The target is the UPF0250 protein HMPREF9465_00657 from Betaproteobacteria.

Target sequence: MNDNSKPQPDDLTPVMVFPMLNFPIKIMGLNQPEFPVAISELASGHFADFDKGTMTTALSKTGKYLALSIMVNAQSQEQLDNFYRALTAHPMVKVAL

Starting nanobody, numbered sequentially along the chain: QVQLVESGGGLVQAGGSLRLSCAASERISRFAAMGWFRQAPGKEREFVAAIYGPNGRTDYADSVKGRFTISRDNNKNTISLQMNSLKPEDTAVYYCAASRGFLVLSERDEYDHWGQGTQVTVSS

Predicted starting complex, target first:
Amino acid sequence: MNDNSKPQPDDLTPVMVFPMLNFPIKIMGLNQPEFPVAISELASGHFADFDKGTMTTALSKTGKYLALSIMVNAQSQEQLDNFYRALTAHPMVKVAL
Amino acid sequence: QVQLVESGGGLVQAGGSLRLSCAASERISRFAAMGWFRQAPGKEREFVAAIYGPNGRTDYADSVKGRFTISRDNNKNTISLQMNSLKPEDTAVYYCAASRGFLVLSERDEYDHWGQGTQVTVSS
């Protein structure tokens, strides 16, 4: 977990009711072409109905980082927690919210 | 044009506490992040603490963890930095910063708005 070394994936909402449709997730990493592809593949592995078309990208102010926004349909807290765990462990991910 | 105004700086003895505030000229909910940096004489401006707007998640420099707490108050349109157990090495000008874009909180060059700074001096 890398939110100042404190795990925070279960802090996204205080009370969650599943299934959660179109749940937004923001991920930031270095600006490189492999990054969106890696995140899209990771999301597809965690969410069977993940739609790559929901991904949008934005450059950071300096262009050093790429911010990704995706939408997922989360069926359970466990599924969502597993995805955040995978994101925070991923070598290309700097921040996941 | 966004204006950020810091207040609460001053002279304090080592071991003491200060609370800095930063008021914004527009709704702070419009920023993706706000935070605090500091600059001691002869040094580069360095990250202290910051908070994401959407979910309130925070980050701290290792040198201040456990002693400093960042918070925000959407009603007062401010962020604050509670500084406890102050040390002489905390002496610096403290700057409020904000970004409209999503960023890594500790990355100084990614912030697009800066305040004028407030002096904090910690005597031994």

Every structure and binding outcome here is computed rather than measured.

Problem: Trial 1 is Y52M+R57N+E110M. In CDR2, Tyr52 packs against the target's Val95 and Leu97, while Arg57 touches that leucine and hydrogen-bonds to the Ala96 backbone. In CDR3, Glu110 hydrogen-bonds to the target's Ser60, Lys61 and Thr62. Is this a predicted upgrade?

Solution: No, a large downgrade, with no reliable pose. Methionine cannot reproduce glutamate's hydrogen bonds and asparagine lacks arginine's reach, but the blame cannot be divided among the changes.

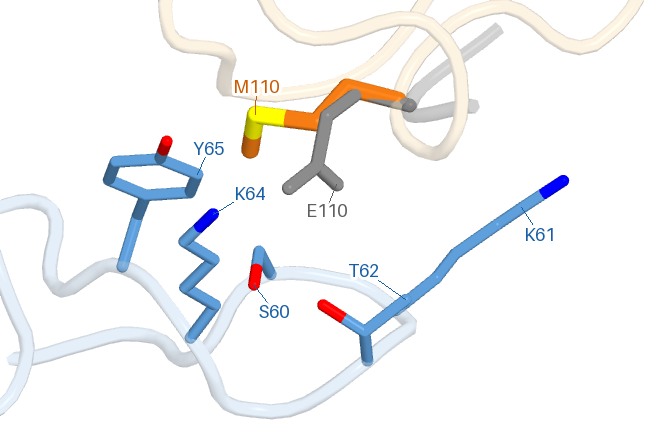
E110M near the target's Ser60, Lys61 and Thr62, with the old side chain gray, the new one orange and target residues blue. Only one of the repeated predictions is pictured each time, with dashes for its possible hydrogen bonds; the description keeps to bonds found in a majority of the models.

Problem: Trial 2 is P54I+N55R, in CDR2. Pro54 has no stable contact, and Asn55 grazes the target's Leu97. Where does the variant land relative to the baseline, still the starting design?

Solution: Far below it in predicted binding, without a dependable pose. The sparse contacts of the old residues do not explain this.

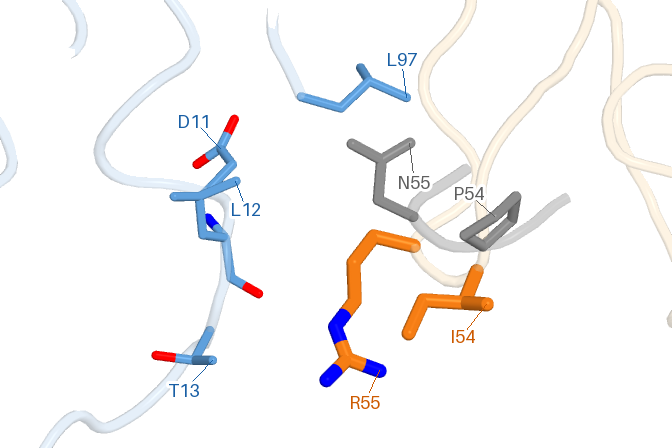
P54I+N55R laid onto the baseline pose, with the target's Asp11, Leu12, Thr13 and Leu97.

Problem: Trial 3 is D59K+E110R. Asp59 in CDR2 has no lasting contact, while Glu110 bonds to the target's loop from Ser60 to Thr62. How does predicted binding change?

Solution: It erodes sharply, and no convincing pose remains. Arginine plausibly suits this loop poorly, putting a positively charged hydrogen-bond donor in place of an acceptor near the target's Lys61 and Lys64. D59K may also contribute.

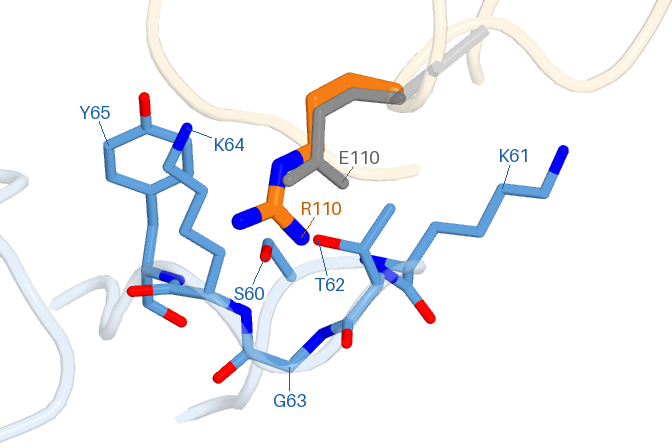
E110R laid onto the baseline pose, beside target residues Ser60 through Tyr65.

Problem: Trial 4 is N55F+L103V. Asn55 brushes the target's Leu97, and Leu103 in CDR3 brushes its Met28. Is this a predicted upgrade?

Solution: No, a steep downgrade, and the placement becomes uncertain. Such light contacts offer little explanation, though either change might disturb its loop's shape.

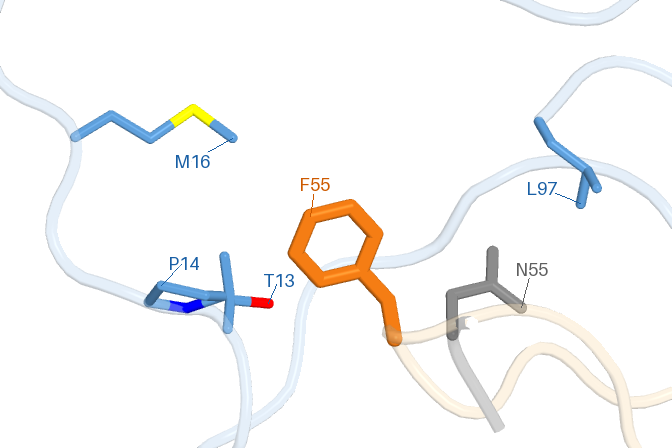
N55F with the target's Thr13, Pro14, Met16 and Leu97.

Problem: Trial 5 is F102M+E110F. Phe102 in CDR3 lies across the target's strands, touching Lys26, Met28, Ala67, Val95 and Leu97, and Glu110 holds the target's Ser60 loop. Where does the variant land?

Solution: Far below the baseline in the prediction, with no trustworthy pose. Flexible methionine may cover the greasy patch less well than a flat ring, and phenylalanine has no polar group for the loop. Either loss could suffice.

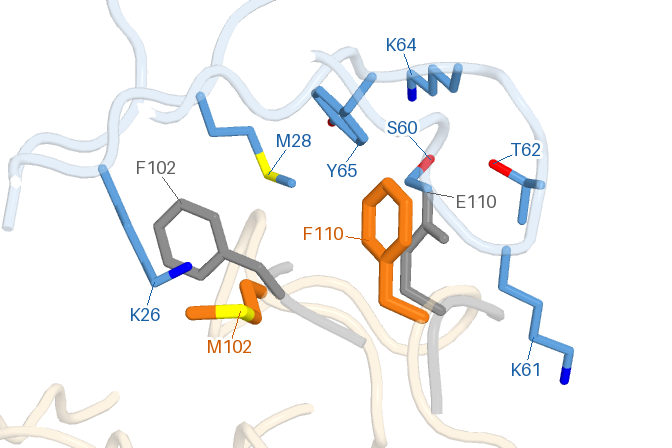
F102M+E110F laid onto the baseline pose, with the target's Lys26, Met28, Ser60, Thr62 and Tyr65.

Problem: Trial 6 is P54I alone, replacing the proline that has no stable target contact. What happens to predicted binding?

Solution: It gets a boost, and P54I enters the baseline. Ile54 grazes the target's Leu97, and Phe102 adds packing against the target's Ile27. A greasy side chain and a freer backbone may help CDR2 settle by the hydrophobic patch. Trial 2's loss therefore seems to involve Arg55 in that setting.

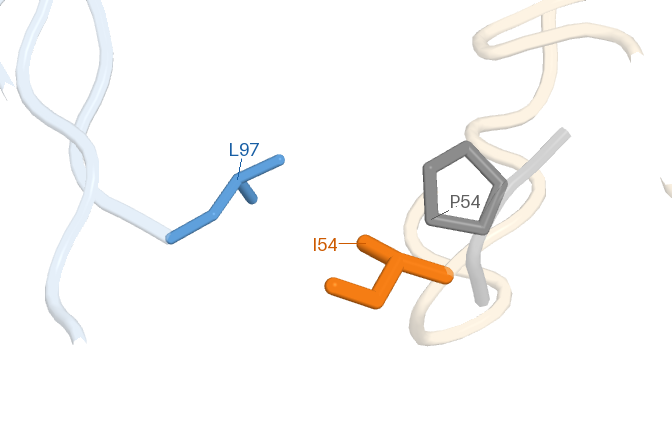
P54I beside the target's Leu97.

Problem: Trial 7 is V104N. Val104 in CDR3 packs against the target's Met28 and Tyr65. Is this a predicted upgrade?

Solution: No, a large downgrade, leaving no reliable pose. With the loop as it now sits, a polar amide apparently cannot replace valine's nonpolar packing.

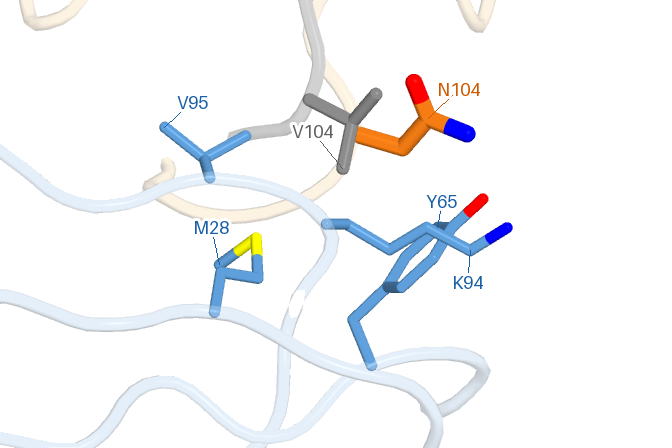
V104N laid onto the baseline pose, with the target's Met28, Tyr65, Lys94 and Val95.

Problem: Trial 8 is L103P. Leu103 only skims the target's Met28. Where does the variant land?

Solution: Below the baseline in predicted binding. Pro103 still skims Met28, but Phe102 loses the target's Ile27 and Val95, and Val104 loses Met28. Tyr52 gains the target's Met28 and Asn55 its Leu97, evidently too little compensation. Proline's restricted backbone probably repositions its CDR3 neighbours.

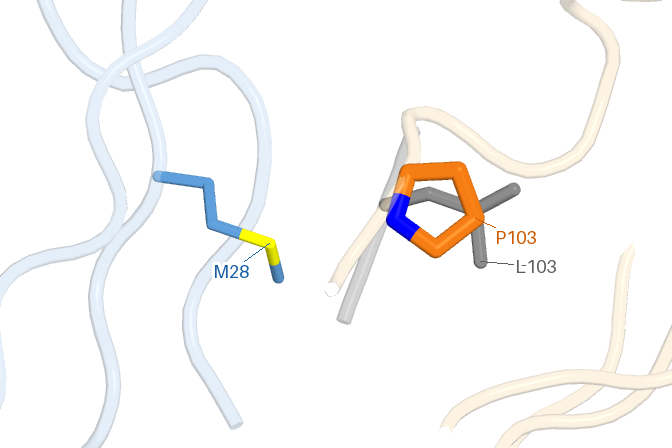
L103P beside the target's Met28.

Problem: Trial 9 is G56E+V104L+D109I. Gly56 in CDR2 has no persistent contact, Val104 rests on the target's Met28 and Tyr65, and Asp109 in CDR3 grazes the target's Lys61 and Thr62. How does predicted binding respond?

Solution: It erodes badly, with no credible pose. Losing glycine's flexibility, enlarging residue 104 or removing an acid near a target lysine could each be responsible.

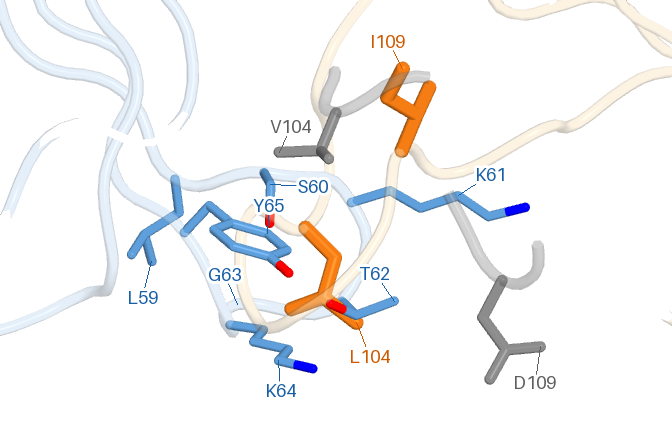
V104L and D109I laid onto the baseline pose, with target residues Leu59 through Tyr65.

Problem: Trial 10 is G53W+G101P+L103P. Neither Gly53 in CDR2 nor Gly101 in CDR3 holds a contact, and Leu103 skims the target's Met28. Is this a predicted upgrade?

Solution: Yes, an upgrade, and all three join the baseline. The pose shifts: Pro101 packs against the target's Ser60 and Lys61, Glu110 gains its Tyr65, and Asp112 gains its Lys61. Trp53 finds no stable contact, Pro103 still skims Met28, and Phe102 and Val104 lose the same contacts as in trial 8. A stiffer CDR3 leaning toward the target's loop may outweigh those losses, though no single change can claim the credit.

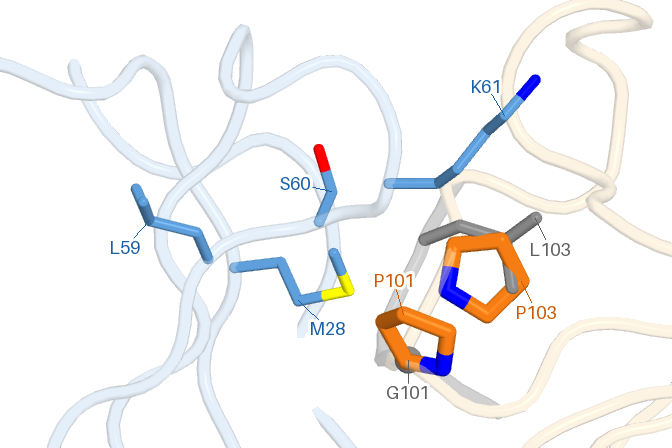
G101P and L103P, with the old binder laid onto the new pose, near the target's Met28, Leu59, Ser60 and Lys61.

Problem: Trial 11 is E110S. Glu110 now hydrogen-bonds to the target's Ser60 and Thr62, including the Thr62 backbone, and packs against its Thr62 and Tyr65. Where does the variant land?

Solution: Far below the baseline, with no dependable predicted pose. Serine is polar, but probably too short to span these partners, and it lacks the charge. This trial isolates Glu110's importance.

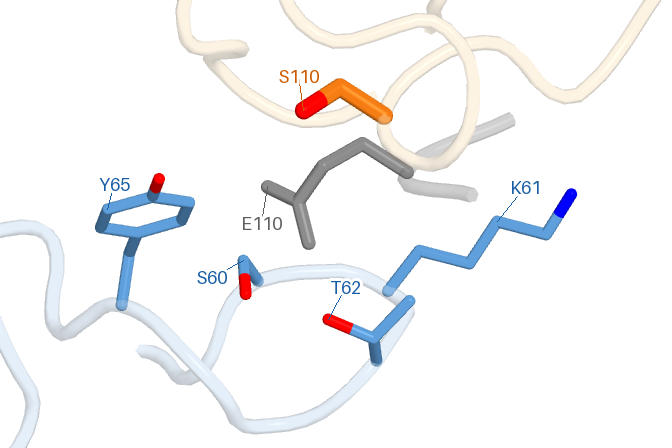
E110S with the target's Ser60, Lys61, Thr62 and Tyr65.

Problem: Trial 12 is T58L+P103Y. Thr58 in CDR2 brushes the target's Asn2, and Pro103 brushes its Met28. How does predicted binding change?

Solution: It erodes heavily. The pose shifts, Leu58 holds no contact, and Tyr103 packs against the target's Ser60 and Lys61. Phe31 gains the target's Lys26 and Glu110 bonds to its Lys61 backbone. However, Pro101 loses Ser60, and Arg57 loses both the target's Leu97 and its bond to Ala96. The new contacts seem a poor trade for that CDR2 anchor.

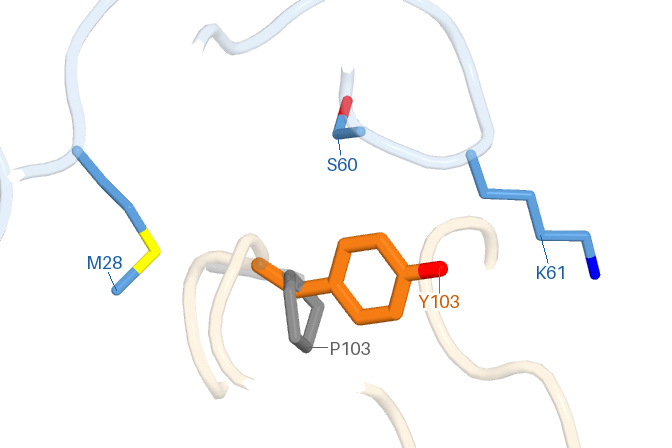
P103Y with the target's Met28, Ser60 and Lys61.

Problem: Trial 13 is V104G. Val104 now packs only against the target's Tyr65. Is this a predicted upgrade?

Solution: No, a large downgrade. Gly104 merely grazes the target's Met28 and Tyr65. Phe102 loses Met28, Tyr52 loses the target's Leu97, and Arg57 loses its bond to Ala96, although Arg57 gains the target's Val95 and Glu107 its Lys64. Removing the side chain likely leaves a gap and loosens the loop.

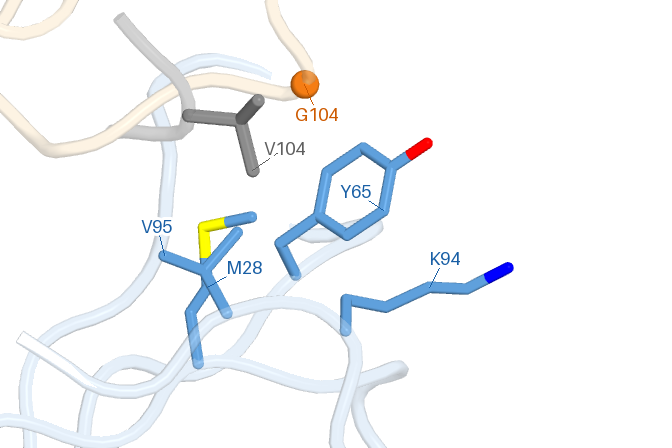
V104G with the target's Met28, Tyr65, Lys94 and Val95.

Problem: Trial 14 is R30S+N55R. Arg30 in CDR1 has no steady partner, and Asn55 grazes the target's Leu97. Where does the variant land?

Solution: Above the baseline in predicted binding, so both changes are kept. Ser30 holds no contact, while Arg55 packs against Leu97, presumably through its long aliphatic stem. Ile54 with Arg55 fared badly in trial 2, so the shifted pose, the intervening changes or R30S may make the difference.

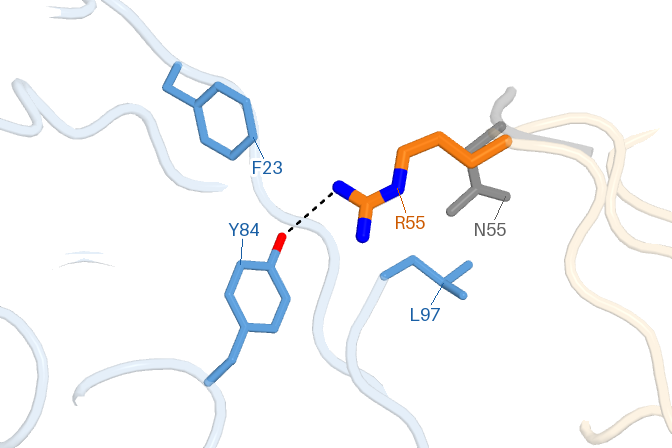
N55R with the target's Phe23, Tyr84 and Leu97.

Problem: Trial 15 is E110I+Y111F. Glu110 bonds to the target's Ser60 and Thr62, and the backbone of its neighbour Tyr111 bonds to the target's Lys61. What happens to predicted binding?

Solution: It erodes severely, and no convincing pose survives. Phenylalanine could keep a backbone bond, whereas isoleucine cannot make glutamate's side-chain bonds. Given trial 11, E110I is the likelier cause.

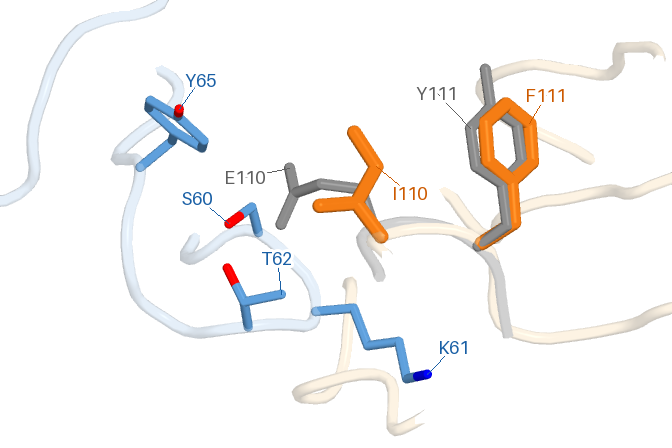
E110I+Y111F laid onto the baseline pose, with the target's Ser60, Lys61, Thr62 and Tyr65.

Problem: Trial 16 is V104N on the present baseline, where Val104 packs against the target's Tyr65. Is this a predicted upgrade?

Solution: Yes, an upgrade, and it is kept. Asn104 packs against the target's Met28 and Tyr65 and hydrogen-bonds to that tyrosine, while Phe102 regains the target's Val95. The same change lost heavily in trial 7. Since then CDR3 has acquired two prolines and the pose has shifted, which probably positions the amide to bond.

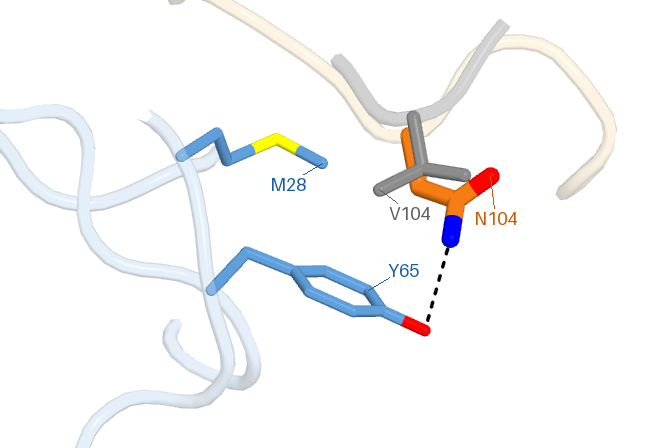
V104N with the target's Met28 and Tyr65.

The best design carries R30S+G53W+P54I+N55R+G101P+L103P+V104N. It is predicted to bind far better than the start, with a confidently modelled interface.

Final sequence: QVQLVESGGGLVQAGGSLRLSCAASERISSFAAMGWFRQAPGKEREFVAAIYWIRGRTDYADSVKGRFTISRDNNKNTISLQMNSLKPEDTAVYYCAASRPFPNLSERDEYDHWGQGTQVTVSS

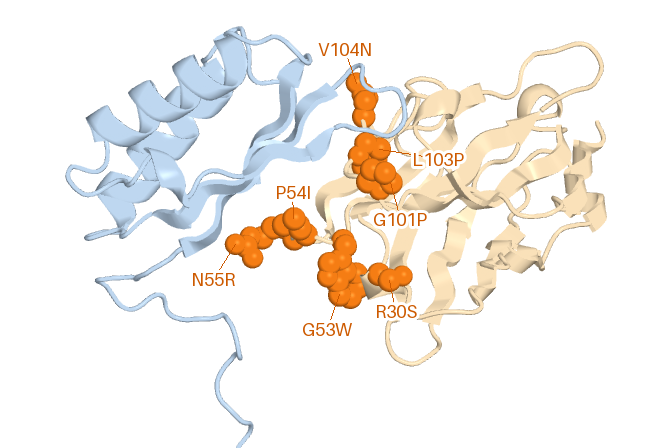
The final complex, with the target pale blue, the binder pale orange and side chains that differ from the start as orange spheres.

On the target's strands, the predictions favor hydrophobic cover: the binder's aromatic Phe102 across Lys26, Met28, Ala67, Val95 and Leu97, supported by Tyr52 and Ile54 around Leu97. A long hydrogen-bond donor, the binder's Arg57, holds the target's Ala96 backbone.

Along the target's loop, they favor acids and well-placed hydrogen bonds. The binder's Glu110 bonds to Ser60 and Thr62, its Glu107 bonds to Tyr65 and forms a salt bridge with Lys64, and its Pro101, Tyr111 backbone and Asp112 meet Lys61. Binder position 104 needs a compact side chain against the target's Tyr65: valine in the early pose, asparagine in the later one.

The predictions argue against replacing Glu110, stripping position 104 to glycine, or gaining contacts at the expense of Arg57's bond. They also caution against judging a change outside its setting, since Pro103, Arg55 and Asn104 each appear in a weaker variant before joining the best design.